Interviewer: The target is a DUF4375 domain-containing protein from Paenibacillaceae.

Target sequence: MSQTIKEIYSLNQNNQNAEPEYALDKWYARLINKTADEIDLEDVSRMLTQNVFIDLGIKKAMEILSEDPIAGVFYDGQLLELLSAVDLDEFKDLSQLKLLLQEINNNLSNFDWSSEEDQIEYNELLTNCLNRINL

Starting binder sequence: SKEKLEKALMKRLARLFFALAGKYMAQGVKYFNKLVDLASEVLFRELRDLYKKVDPSVTDEEIRRDIREKARIMATFVLPLNN

Backbone model:
């Protein structure tokens, strides 16, 4: 029923990494054997950062942000920051991204920020993303 | 608070490595340890006083160790897969 990433992308992963040496290669080897449902925040964040399986990474990132707009592996707001750095050409339908960002913008007062500075930075990030989409 | 300090450190590390990865994209893995060292020294100088404000008993050696450990974690997160 559920396909692994290896199956979704029809990877003939050869190889060569029966036992990879570097942490990122170990992460990649584990990732391709996960199903889409098994992908977590850290996986999505690495996928966006490393530009790997980006269409799935975007989809999962938007799902996570819809439930937790300030999601982040290491700090609040990191996921939106990573998603905002993705080339707009990678998005199949910018209207969905725009609706998500507008909903987040409409609920800014509901987020539990640890500092005013973090809130200001997040608001600026969100505004810049929305402006980028409208260009 | 120690949690706020850690989040601030990781946030600055992410932004520093993201900027460096853009400059050294094809070479990022090759220069992993050098980039960790450079980022660690920069942030030690910037955050030393904040570390001591949060925990006055902390030594410079302990601060450097903590920053380097976190810098290695962030570097594996940000730097590209090609090796």
């Amino acid at each position: 029923m559920s396909q692994t990433i290896k199956e979704i992308y029809s990877l003939n992963q050869n190889n060569q990494n029966a036992e990879p040496e570097y942490a990122l290669d170990k992460w990649y080897a584990r990732l391709i054997n996960k199903t889409a449902d098994e992908i977590d925040l850290e996986d999505v964040s690495r996928m966006l950062t490393q530009n790997v399986f980006i269409d799935l990474g975007i989809k999962k990132a938007m799902e996570i942000l819809s439930e937790d707009p300030i999601a982040g592996v290491f700090y609040d707001g990191q996921l939106l920051e990573l998603l905002s750095a993705v080339d707009l050409d990678e998005f199949k339908d910018l209207s969905q991204l725009k609706l998500l960002l507008q909903e987040i913008n409409n609920n800014l007062s509901n987020f539990d920020w640890s500092s005013e500075e973090d809130q200001i930075e997040y608001n600026e990030l969100l505004t810049n993303c929305l402006n980028r989409i409208n260009l | 608070s120690k949690e706020k300090l850690e989040k601030a450190l990781m946030k600055r590390l992410a932004r520093l490595f993201f900027a460096l990865a853009g400059k050294y994209m094809a070479q990022g893995v090759k220069y992993f340890n050098k980039l960790v060292d450079l980022a660690s020294e920069v942030l030690f100088r910037e955050l030393r006083d904040l570390y001591k404000k949060v925990d006055p008993s902390v030594t410079d050696e302990e601060i450097r160790r903590d920053i380097r450990e976190k810098a290695r974690i962030m570097a594996t997160f940000v730097l590209p897969l090609n090796n």

Designer: All structures and mutation effects discussed here are inferred from computer predictions, with nothing measured.

Interviewer: Binder Lys11 rests on target Tyr75 and forms salt bridges with Asp118 and Glu121. Binder Phe77 lies against target Ser45, Arg46, Val73 and Phe74. What happens to binding in the K11W/F77D variant?

Designer: It likely goes down, and no reliable binding pose emerges. Losing the salt bridges could hurt, as could putting a charge where a ring was packed.

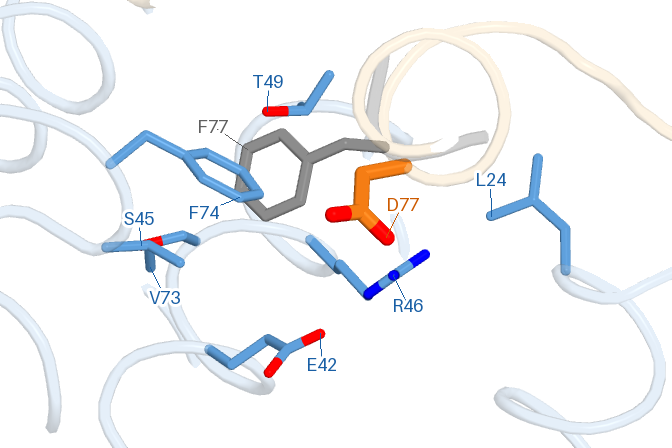
F77D laid onto the earlier design's pose near target Arg46, Val73 and Phe74, with the old side chain gray, the new one orange and target residues blue. Each close-up shows one of several predicted models, with close polar atoms joined by dashes; some don't hold up in repeat predictions, and the text doesn't count them.

Interviewer: Binder Lys7 touches target Tyr75 and pairs with Asp76, while binder Pro80 grazes target Gln50. True or false: K7I/P80H binds less tightly than the running best.

Designer: True, by prediction, and its placement is uncertain. Isoleucine cannot make the salt bridge, and removing proline may loosen the binder's loop.

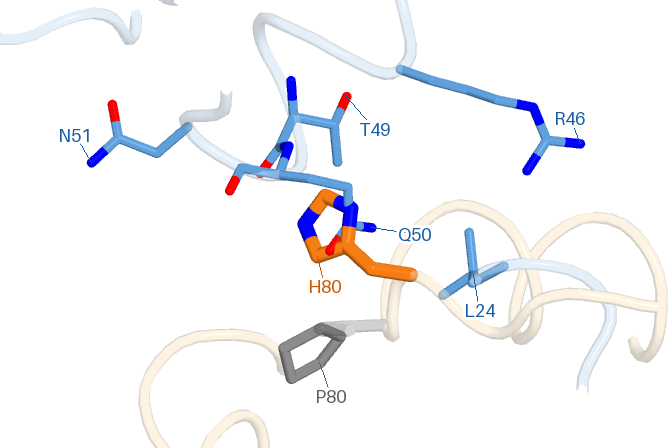
P80H laid onto the earlier design's pose near target Leu24 and Gln50.

Interviewer: K11F/F77S again replaces the binder's salt-bridging lysine and its ring beside target Val73 and Phe74. Up, down, or flat?

Designer: Down, in the prediction, with no settled pose. Phenylalanine has no charge to offer the target's acids, and serine is probably too small to cover the ring's patch.

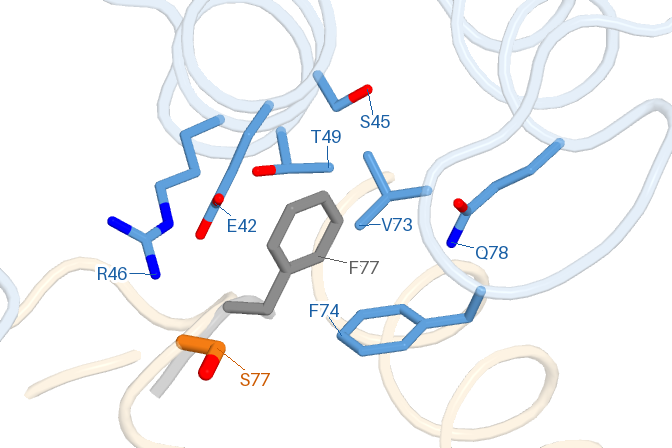
F77S with target Ser45, Arg46, Val73 and Phe74.

Interviewer: Binder Arg15 forms salt bridges with target Glu81 and Glu121. What happens with R15E/F77W, which also enlarges that ring?

Designer: Binding likely drops, and the model cannot place the binder with confidence. A glutamate facing two glutamates should be repelled, which could mask whatever the tryptophan does.

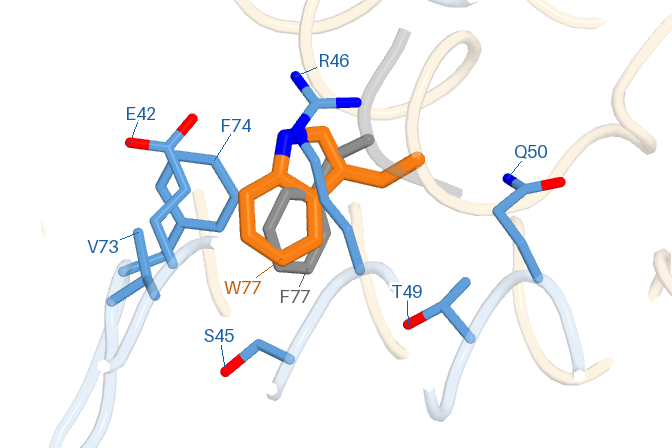
F77W with target Arg46, Thr49, Val73 and Phe74.

Interviewer: Binder Met74 leans on target Phe74, and binder Thr76 hydrogen-bonds through its backbone to target Arg46. True or false: M74F/T76S binds less tightly.

Designer: False; it is predicted to bind far more tightly and becomes the running best. The binder's new Phe74 meets the target's Phe74, and Ser76 adds a second hydrogen bond to Arg46. Binder Ala14 and Phe18 now reach target Phe74 too, and binder Arg15 settles on target Tyr75. Binder Lys4 loses its hydrogen bond to target Ser114, and binder Lys7 leaves Tyr75. A tighter aromatic cluster may explain the gain, though the two mutations arrive together.

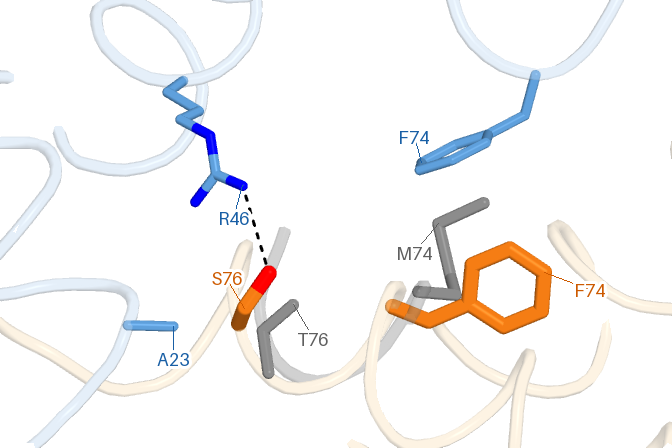
M74F and T76S with target Arg46 and Phe74.

Interviewer: Binder Phe77 now touches target Glu42, Arg46 and Phe74, and binder Leu79 only skims target Leu24 and Gln50. Up, down, or flat after F77W/L79P?

Designer: Sharply down, as modelled. Trp77 adds target Ser45 and Val73, and Pro79 still only skims, but the pose shifts. Binder Phe18 and Pro80 find new contacts, while binder Ile73 leaves target Phe74 and binder Leu81 leaves target Tyr28. Proline may force the loop into a less suitable shape.

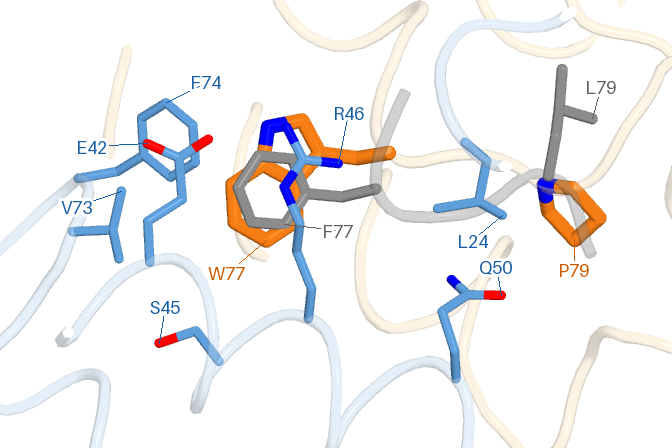
F77W and L79P with target Leu24, Arg46, Gln50 and Phe74.

Interviewer: Binder Ala14 sits against target Phe74 and Tyr75, and binder Pro80 brushes target Leu24 and Gln50. What happens with A14L/P80T?

Designer: Binding likely falls steeply, and no convincing pose appears. Leucine may crowd the two target rings, though losing the proline could also matter.

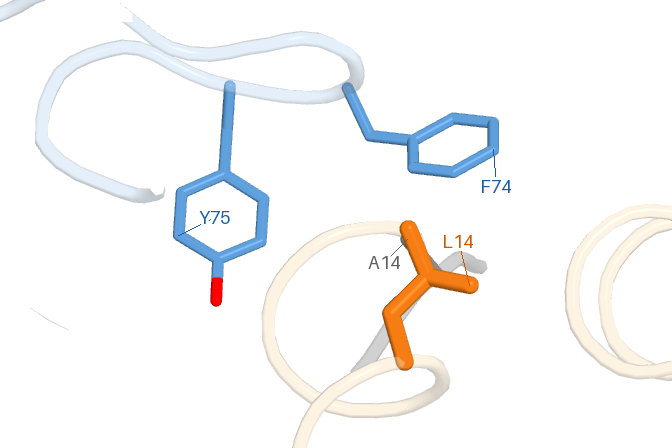
A14L with target Phe74 and Tyr75.

Interviewer: Binder Leu81 lies on target Leu24 and Tyr28, and binder Phe77 on target Glu42, Arg46 and Phe74. True or false: F77W/L81E binds less tightly.

Designer: False; predicted binding is tighter, and this is the new running best. Trp77 spans target Ser45, Arg46, Thr49, Val73 and Phe74, keeping the backbone hydrogen bond to Gln50. Glu81 makes no lasting contact, and Ser76 loses its extra bond to Arg46. The broader ring plausibly helps, in which case its partner mutations probably account for the earlier losses with tryptophan.

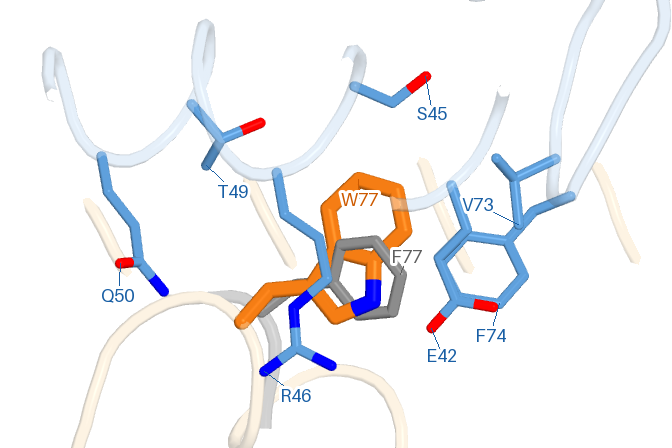
F77W with target Ser45, Arg46, Thr49, Val73 and Phe74.

Interviewer: Binder Ala14 and Phe18 both touch target Phe74, and Ala14 also meets Tyr75. Up, down, or flat after A14G/F18Y?

Designer: Far down, by prediction, with no dependable pose. Glycine removes a packing methyl group and tends to destabilize helices, while tyrosine may bring a hydroxyl into a greasy cluster.

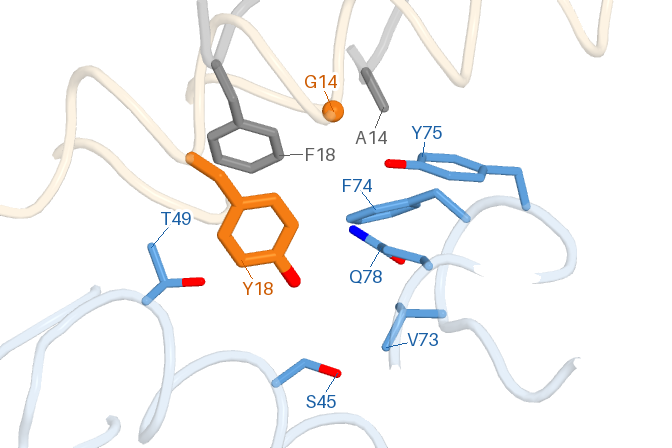
A14G and F18Y with target Val73, Phe74 and Tyr75.

Interviewer: Binder Phe74 contacts target Phe74, and the backbone of binder Ser76 bonds to target Arg46. What happens with F74K/S76D?

Designer: Binding likely drops a long way, and the placement is unresolved. Aspartate might seem a natural partner for Arg46, but any benefit is probably outweighed by a charged lysine among the rings.

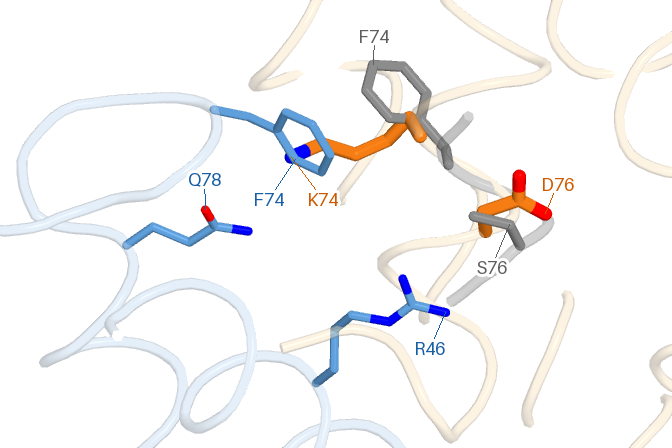
F74K and S76D laid onto the earlier design's pose near target Arg46 and Phe74.

Interviewer: Binder Arg15 touches target Tyr75, Glu81 and Glu121, and binder Ser76 still bonds to target Arg46. True or false: R15K/S76T binds less tightly.

Designer: False; predicted binding is roughly equal, so the running best stays. Lys15 keeps the Tyr75 contact and both salt bridges, and Thr76 keeps the backbone bond. Binder Lys4 and Pro80 pick up target Ser114 and Ala23, respectively. Since threonine seems tolerated, M74F probably drove the earlier large gain.

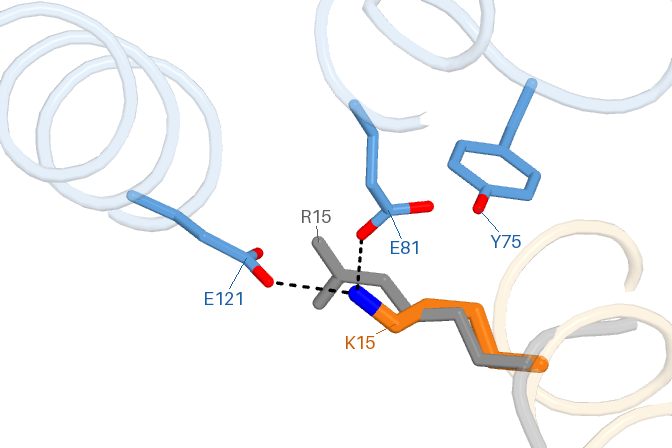
R15K with target Tyr75, Glu81 and Glu121.

Interviewer: Binder Phe74 meets the target's Phe74, and binder Trp77 covers the patch around target Thr49 and Val73. Up, down, or flat after F74Y/W77F?

Designer: Steeply down, in the model, with no trustworthy pose. The added hydroxyl may fit the cluster poorly, and the smaller ring may cover too little.

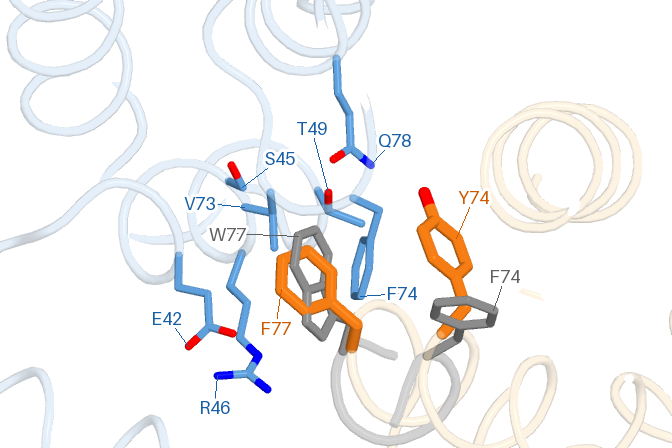
F74Y and W77F with target Arg46, Thr49, Val73 and Phe74.

Interviewer: Binder Ala14 touches target Phe74 and Tyr75, beside Arg15 with its two salt bridges. What happens with A14L/R15K?

Designer: Binding likely weakens greatly. Leu14 still touches both rings, but binder Phe18 loses target Phe74, and Lys15 keeps target Tyr75 and Glu81 while losing Glu121. Lysine was tolerated before, so I suspect leucine's bulk wedges the helix away.

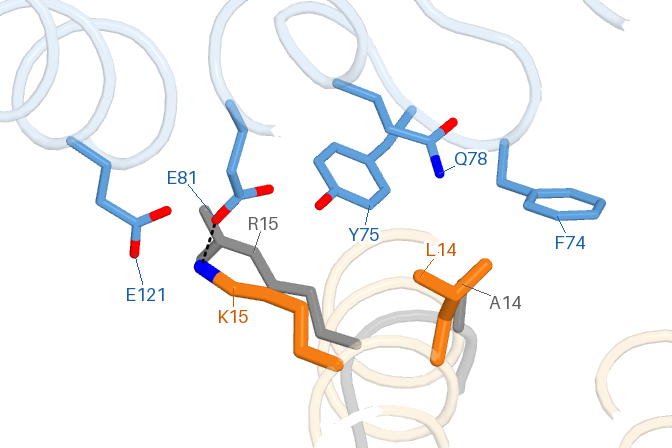
A14L and R15K with target Phe74, Tyr75, Glu81 and Glu121.

Interviewer: Binder Lys4 hardly reaches target Ser114 and Ser115, whereas binder Trp77 rests on target Arg46, Thr49 and their neighbours. True or false: K4E/W77F binds less tightly.

Designer: True, much less tightly by prediction, and no clear pose forms. Shrinking the ring is a likely cause, though extra negative charge may also suit this acidic target poorly.

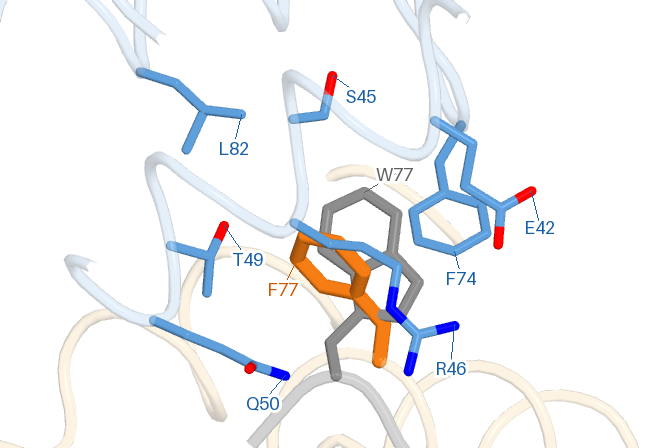
W77F laid onto the earlier design's pose near target Arg46, Thr49 and Phe74.

Interviewer: Binder Leu9 has no stable contact with the target, unlike Trp77 on its broad patch. Up, down, or flat after L9A/W77F?

Designer: Well down, as computed. Ala9 makes no stable contact either. Phe77 touches target Glu42, Arg46 and Phe74, but loses Ser45, Thr49, Val73 and the backbone bond to Gln50. Gains elsewhere, including a salt bridge from binder Lys7 to target Asp76, don't compensate. This is the clearest support for tryptophan, although L9A could weaken the binder's own fold.

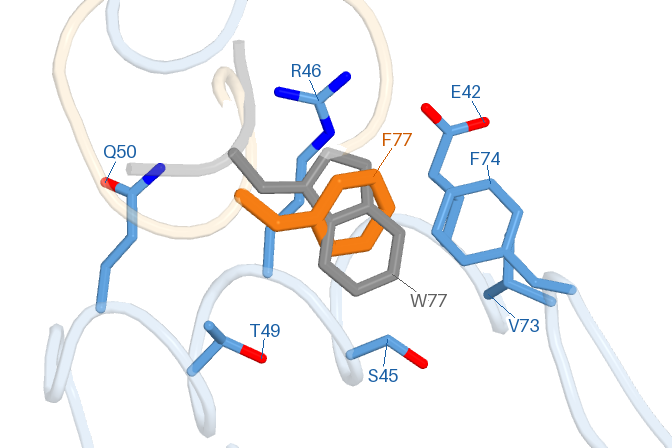
W77F with target Glu42, Arg46, Thr49, Gln50 and Phe74.

Interviewer: Binder Arg15 lies on target Tyr75 and pairs with Glu81 and Glu121, and binder Phe74 meets target Phe74. What happens with R15L/F74S?

Designer: Binding likely falls heavily, and the pose is undetermined. Leucine cannot form salt bridges and serine cannot replace a ring's packing, so either could be responsible.

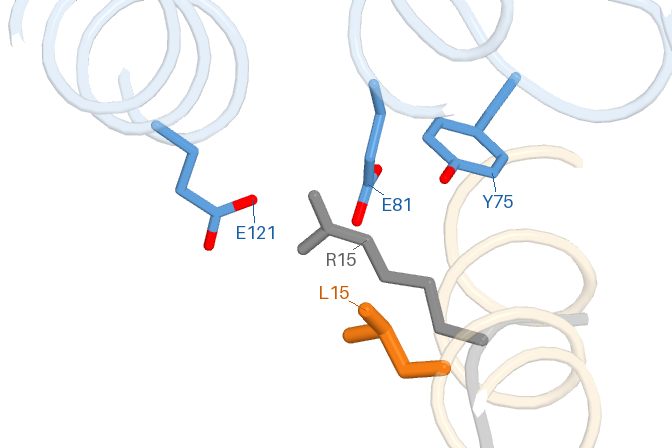
R15L with target Tyr75, Glu81 and Glu121.

Interviewer: Which design comes out best overall?

Designer: The one carrying M74F/T76S/F77W/L81E. It is predicted to bind far better than the start, with a confidently modelled interface.

Final sequence: SKEKLEKALMKRLARLFFALAGKYMAQGVKYFNKLVDLASEVLFRELRDLYKKVDPSVTDEEIRRDIREKARIFASWVLPENN

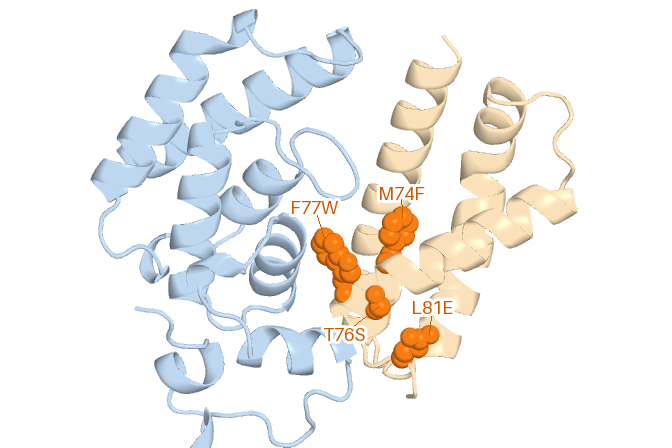
The whole final complex, with the target pale blue, the binder pale orange and side chains that differ from the start as orange spheres.

Interviewer: What does this target want from a binder?

Designer: The predictions favor enclosing target Phe74 in nonpolar side chains: binder Met10, Ala14, Phe18, Ile73 and Phe74, with alanine's small size apparently important. They favor tryptophan at binder position 77, reaching target Thr49 and Val73 while its backbone bonds to Gln50. Serine or threonine serves at 76, where the bond to target Arg46 comes from the backbone. Positive charges at binder positions 11 and 15 suit target Glu81, Asp118 and Glu121, and arginine or lysine can serve at 15.

They disfavor polar or charged replacements in the aromatic cluster, a larger residue or glycine at 14, a smaller residue at 77, removing those positive charges, and adding or removing proline in the loop at 79 and 80. Because every variant pairs two mutations, each of these single-position preferences remains an inference.